Target, a dihydrofolate reductase from Nostocales: MSLISLIAAISENRILADSTKEHIHVGIPWNIPSDVRYFQEVTWRHPVIMGRKTYSTFNTPLQNRTNIIVTRDTDYQAPGCLVFHSLQEAIDWAKMSETEEIFIAGGGQIYTEAIKFADKLYLTIVEGNFVGDIYFPEFANFGKVIKEKQLQENGFQFKFVEIERCVNEVTQPTMMG
Starting binder, a 63-residue minibinder: MSALEKLSEKIKAAIEGGASKEEVSALYAQYQPLILKEIFSFDEEQFKAFSELLDMILDKMDQ

Dihydrofolate reductase makes tetrahydrofolate, which cells need to build nucleotides. The site considered here centers on a target helix carrying Pro33, Ser34, Val36, Arg37, Gln40 and Glu41. Beside it lie the loop of Trp30, Asn31 and Ile32, a strand edge of Leu151, Gln152 and Glu153 that leads to Asn154, and a loop from Thr60 to Asn64. The surface is mixed: greasy at Pro33 and Val36, positive at Arg37 and Arg45, negative at Glu153.

The binder is a three-helix bundle that meets this surface with helices 2 and 3. In the starting design, binder Phe40 and Phe47 covered much of the target helix, while binder Asp55 formed a salt bridge with target Arg37. Every structure here is a model, and every gain or loss in binding comes from a structure predictor's confidence in the interface, not from an experiment.

## Candidate 1: F40L

Phe40, near the end of binder helix 2, touched target Val36, Phe39, Gln40, Phe58 and Leu62, and its backbone hydrogen-bonded with the backbone of target Gln63. Leucine is smaller and has no ring. Predicted affinity fell, and the starting design stayed the template. The model no longer placed the binder with confidence, so there are no new contacts from which to explain the fall.

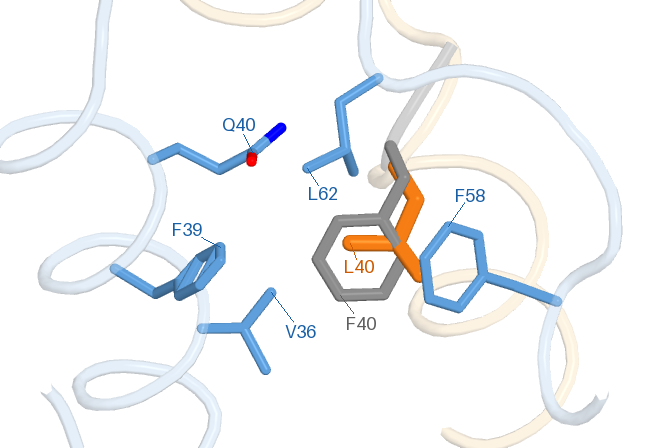
Close-up of F40L, with the old side chain gray, the new one orange and target Val36, Phe39, Gln40, Phe58 and Leu62 blue. Throughout, dashed lines are the polar contacts of just the one model drawn; the text follows the consensus of the predictions, so the two can differ.

## Candidate 2: Y28D, Q32F, P33E and D62N

On binder helix 2, Tyr28 rested against target Pro33, and Gln32 touched Pro33 and hydrogen-bonded to target Asn31. Binder Pro33 and Asp62, the latter near the end of helix 3, had no steady contact. The four changes together made a far better predicted binder, which became the template. Phe32 now covered target Asn31, Ile32, Pro33 and Val36, Asp28 hydrogen-bonded to target Asn154 despite the like charge of nearby Glu153, and Asn62 reached the backbone of target Gln152. Glu33 still touched nothing steadily. A greasy ring probably suits Pro33 and Val36, but the gain cannot be divided among the changes.

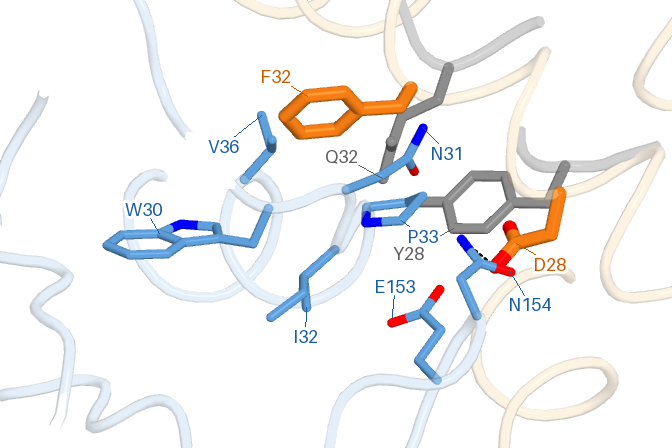
Close-up of Q32F and Y28D, with target Trp30, Asn31, Ile32, Pro33, Val36, Glu153 and Asn154.

## Candidate 3: F40A

This change returned to position 40, now on the new template, where Phe40 touched target Phe58 and Leu62 and kept its backbone bond with Gln63. Alanine removes nearly the whole side chain. It was predicted to be harmless, with affinity about level, and the template was kept. Ala40 still met target Leu62 and held the backbone bond, which may be why little was lost. Since leucine had fared poorly on the earlier template, size alone does not explain this position.

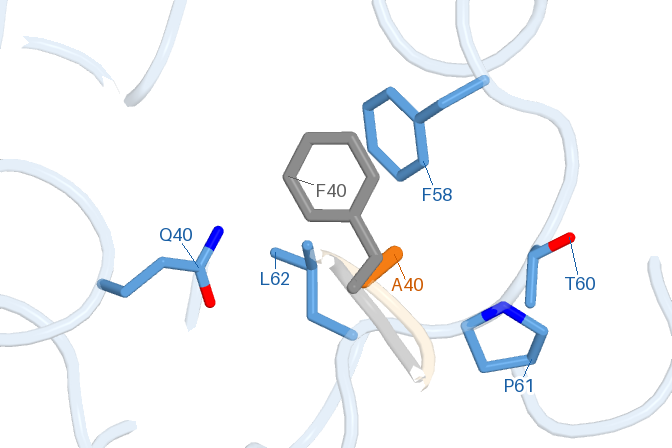
Close-up of F40A, with target Gln40, Phe58, Thr60, Pro61 and Leu62.

## Candidate 4: S25W, F32Y, D43T and N62Q

Binder Ser25, early in helix 2, hydrogen-bonded to target Asn154. Phe32 covered Asn31 to Pro33 and Val36, Asp43 in the loop only grazed target Gln63, and Asn62 held Leu151 and the backbone of Gln152. Predicted affinity fell sharply, and the template stood. Tyr32 kept all of phenylalanine's contacts, but Trp25 lost the bond to Asn154, and Gln62 and Thr43 met nothing steadily. The lost polar contacts at 25 and 62 probably mattered, though neither change was tested alone.

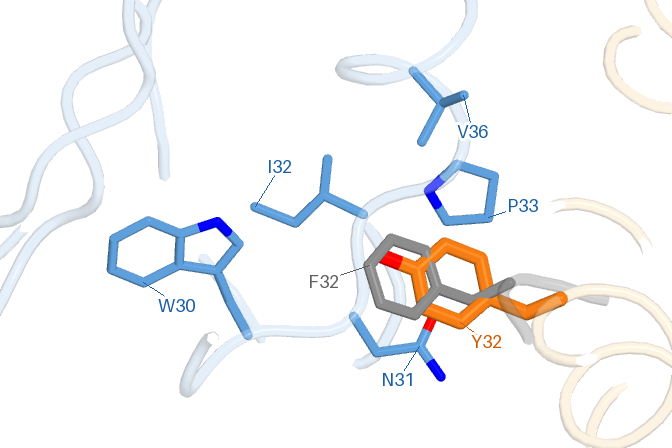
Close-up of F32Y, with target Trp30, Asn31, Ile32, Pro33 and Val36.

## Candidate 5: F32Q, F42L, M61R and N62R

Here Phe32 and Asn62 were replaced again, along with Phe42, a loop residue just brushing target Gln63, and Met61, whose backbone hydrogen-bonded to target Gln152. The result was a poorer predicted binder, and the template was unchanged. Gln32 kept only Pro33, Arg62 found no steady partner, and Arg61 bonded to Asn154 while Ser25 lost its own bond there. Polar glutamine is likely a weaker match than phenylalanine for the greasy patch.

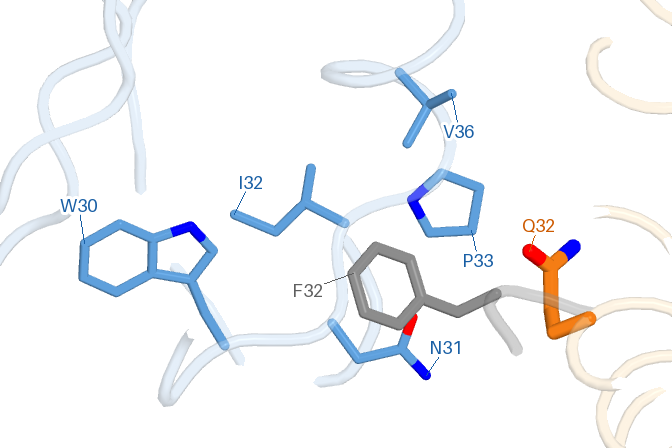
Close-up of F32Q, with target Trp30, Asn31, Ile32, Pro33 and Val36.

## Candidate 6: D28Y, F32E, L54F and L58F

Asp28 and Phe32 held the contacts described above. On helix 3, Leu54 sat against target Pro33 and Arg37, and Leu58 against Ser34 and Glu153. The predicted loss was large, and nothing was carried forward. Tyr28 made only glancing contact, and Glu32 gained bonds to target Asn31 and Asn154 but gave up Ile32 and Val36. Phe54 still covered Pro33, Ser34 and Arg37, while Phe58 shifted to Leu151. A charged side chain at 32 probably suits the greasy surface badly.

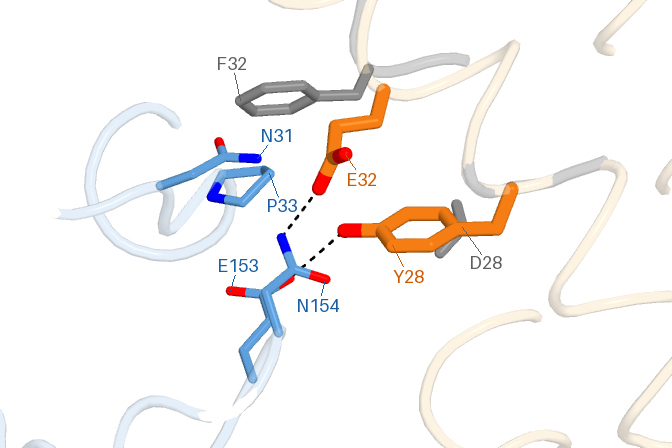
Close-up of F32E and D28Y, with target Asn31, Pro33, Glu153 and Asn154.

## Candidate 7: M61W

Met61, near the end of helix 3, met the target through its backbone bond to Gln152. Tryptophan, tried alone, was predicted to be harmful, so methionine stayed. The backbone bond survived and the large ring spread over target Gln152, Glu153, Asn154 and Gly155. Yet binder Asp28 lost Glu153, Ala29 lost its backbone bond to Asn31, and Glu44 lost its contact with Trp44. The bulk may have disturbed its neighbors more than it helped.

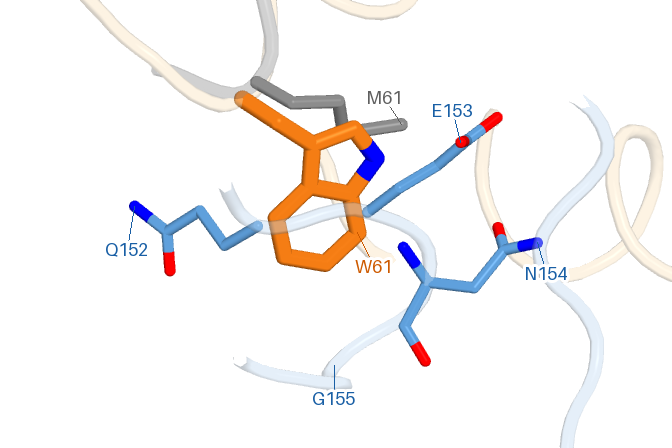
Close-up of M61W, with target Gln152, Glu153, Asn154 and Gly155.

## Candidate 8: L7Q

Leu7 lies on helix 1, away from the target, and touched none of it. Glutamine swaps a greasy side chain for a polar one. Predicted affinity barely moved, and the template was retained. Gln7 also made no contact, which fits the flat result; the only shift was that binder Leu36 lost target His25.

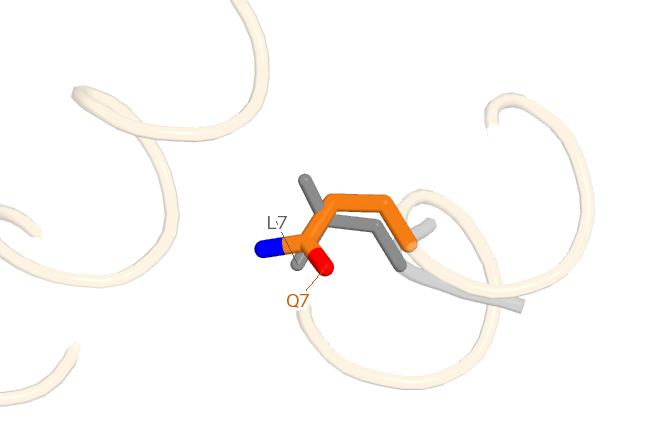
Close-up of L7Q, with no target residue near enough to be drawn.

## Candidate 9: A29H, F32N, M61W and N62L

Ala29 contributed a backbone hydrogen bond to target Asn31; Phe32, Met61 and Asn62 held their usual places. This was a much poorer predicted binder, and the template remained. Asn32 kept only Pro33, while His29, Trp61 and Leu62 had no steady contact. Small, polar asparagine probably cannot replace the ring at 32, and leucine cannot make the side-chain hydrogen bond that Asn62 made, but the four changes fell together.

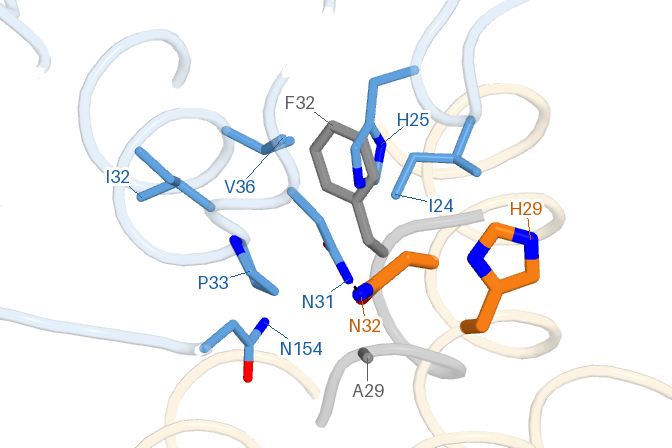
Close-up of F32N and A29H, with target Ile24, His25, Asn31, Ile32, Pro33, Val36 and Asn154.

## Candidate 10: S25T, F50W and D55S

Ser25 bonded to target Asn154, Phe50 on helix 3 lay against Arg37, and Asp55 made its salt bridge with the same arginine. Together the changes lowered predicted affinity, and none was kept. Trp50 added Val36, but Thr25 only skimmed Asn154, and Ser55 kept a hydrogen bond to Arg37 without the salt bridge. Losing a negative charge beside Arg37 is a likely part of the cost.

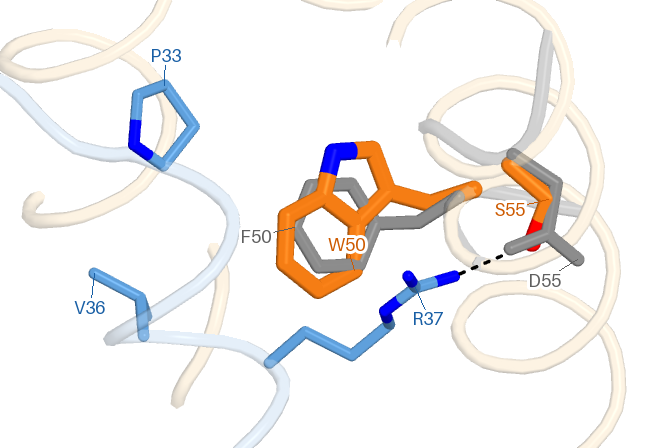
Close-up of F50W and D55S, with target Pro33, Val36 and Arg37.

## Candidate 11: I35L, K37E and F40A

Ile35 touched target Pro33 and Val36, Lys37 touched nothing steadily, and Phe40 met Phe58, Leu62 and the Gln63 backbone. Predicted affinity rose, and all three changes entered the template. Leu35 kept both contacts, Glu37 remained free, and Ala40 touched Phe58, Thr60 and Leu62 with its backbone bond intact. F40A had been neutral alone, so the gain seems to need I35L, K37E or the combination. The contacts do not show which.

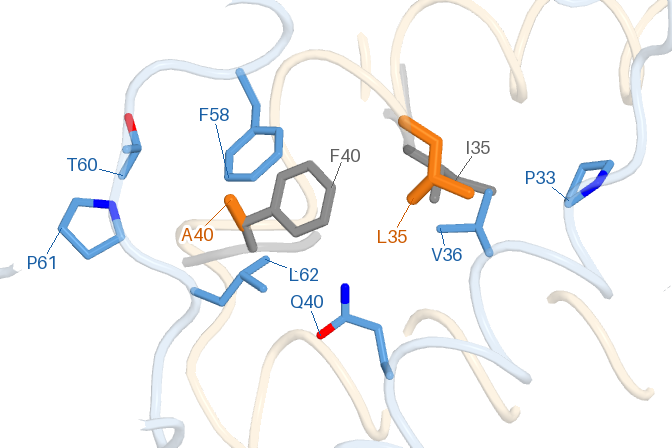
Close-up of F40A and I35L, with target Pro33, Val36, Gln40, Phe58, Thr60, Pro61 and Leu62.

## Candidate 12: L54T

Leu54, in the middle of helix 3, lay against target Pro33, Ser34 and Arg37. Threonine is smaller and carries a hydroxyl. This single change was predicted to be helpful, and it joined the template. Thr54 gave up Pro33 but kept Ser34 and Arg37, while binder Ala29 regained its backbone bond to Asn31, Phe47 gained Trp44 and Phe50 gained Val36. A small, partly polar residue may simply fit better beside Ser34 and Arg37.

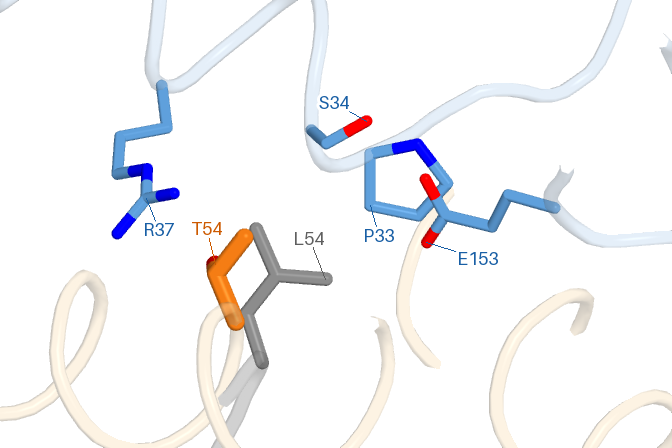
Close-up of L54T, with target Pro33, Ser34, Arg37 and Glu153.

## Candidate 13: F32L, E44D and S51R

Phe32 still covered its greasy patch. At the start of helix 3, Glu44 touched target Trp44 and formed a salt bridge with Arg45, and Ser51 hydrogen-bonded to Arg37 through both side chain and backbone. Predicted affinity dropped steeply, leaving the template in place. The binder could not be placed reliably, so no new contacts can be read. Arg51 would bring positive charge toward Arg37, one plausible source of trouble.

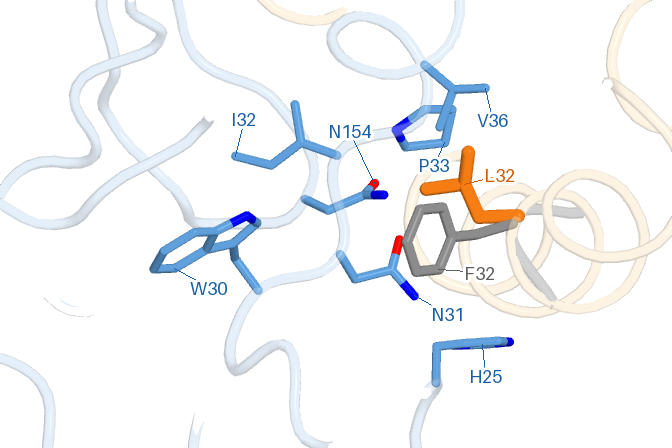
Close-up of F32L, with target His25, Trp30, Asn31, Ile32, Pro33, Val36 and Asn154.

## Candidate 14: F32M, F42L and F50L

Three phenylalanines were replaced: Phe32, the loop's Phe42 with its slight contacts, and Phe50, which touched target Val36 and Arg37. The trio was a far poorer predicted binder, and the template did not change. Met32 and Leu42 kept the old contacts, but Leu50 lost Val36, Phe47 lost Arg37, and Ser51 lost its side-chain bond to Arg37. Leucine's smaller size may explain the lost contact at 50; the contacts at 32 explain nothing.

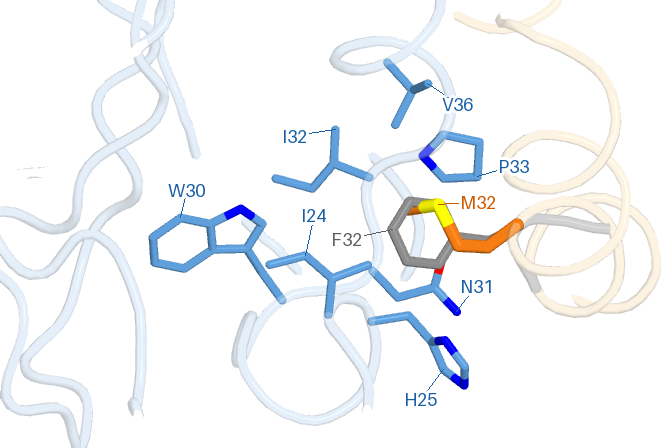
Close-up of F32M, with target Ile24, His25, Trp30, Asn31, Ile32, Pro33 and Val36.

## Candidate 15: D28L, E33L and M61I

Asp28 touched target Pro33 and bonded to Asn154, Glu33 grazed Ile24 and Asn31, and Met61 gave its backbone bond to Gln152. As a group, the changes were predicted to be strongly harmful, and the template stayed. Leu33 reached His25, and Ile61 kept the backbone bond and added Glu153. Leu28, however, touched only Asn154, and Ser25 lost its bond there. Leucine's side chain cannot hydrogen-bond, a probable handicap at 28.

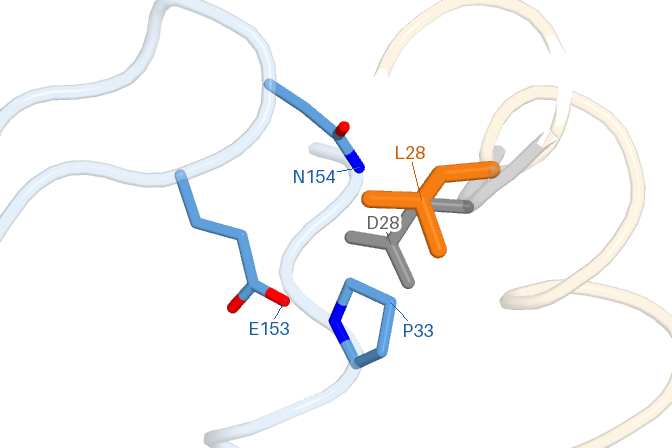
Close-up of D28L, with target Pro33, Glu153 and Asn154.

## Candidate 16: A29E, A40D and E44Q

Ala29 and Ala40 held backbone bonds to target Asn31 and Gln63, and Glu44 paired with Arg45. Predicted affinity fell by a wide margin, so the template stood. The binder settled in a different pose: Glu29 had no steady contact, Asp40's backbone bonded to Asn31, and Gln44 bonded to the backbone of Ser56. Uncharged glutamine cannot form the salt bridge with Arg45, which may have contributed.

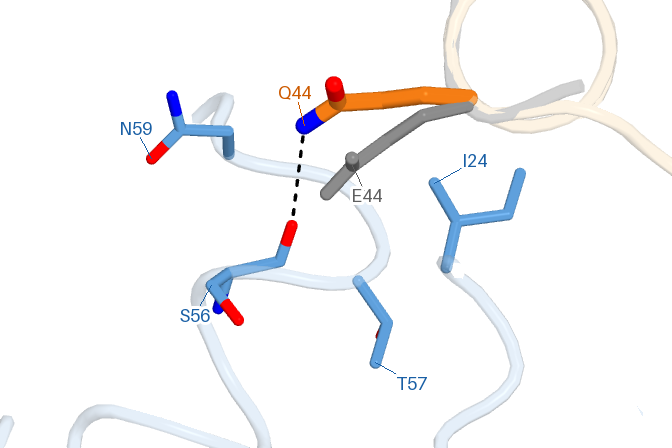
Close-up of E44Q, with target Ile24, Ser56, Thr57 and Asn59.

## The final design and what the target wants

The best design overall was candidate 12, a far better predicted binder than the start. It carries Y28D, Q32F, P33E, I35L, K37E, F40A, L54T and D62N.

Final binder: MSALEKLSEKIKAAIEGGASKEEVSALDAQYFELLLEEIASFDEEQFKAFSELTDMILDKMNQ

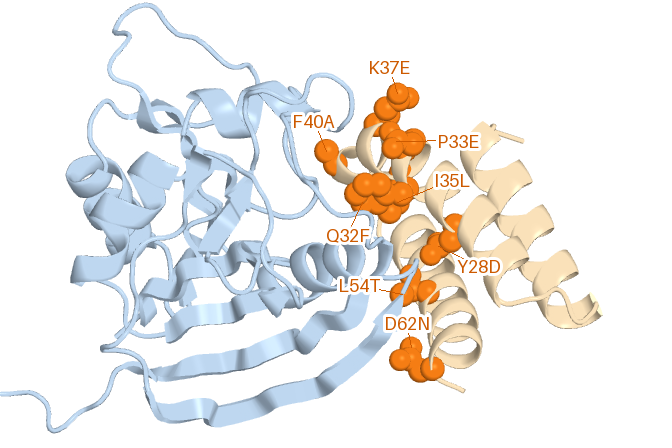
The whole final complex, target pale blue and binder pale orange, with side chains that differ from the start as orange spheres.

The predictions favor a flat, greasy ring at binder position 32, over target Ile32, Pro33 and Val36. Tyrosine, glutamine, glutamate, asparagine, leucine and methionine all appeared there in candidates that fell, though always with other changes. Around that ring, small polar or acidic residues suit the edge near Asn154 and Gln152: serine at 25, aspartate at 28 and asparagine at 62. Their replacements also fell only in company.

On helix 3, the target's arginines favor acids, Glu44 for Arg45 and Asp55 for Arg37, with Ser51 and Phe50 alongside. The clearest single lesson is at 54, where threonine was predicted to beat leucine. Position 40 tolerates alanine, since its backbone does much of the work.

What to avoid is bulk at 61, where tryptophan alone was harmful, and, more tentatively, large or charged side chains at 29, positive charge at 51, and loss of the acids facing the arginines. More contact did not always mean a better predicted binder.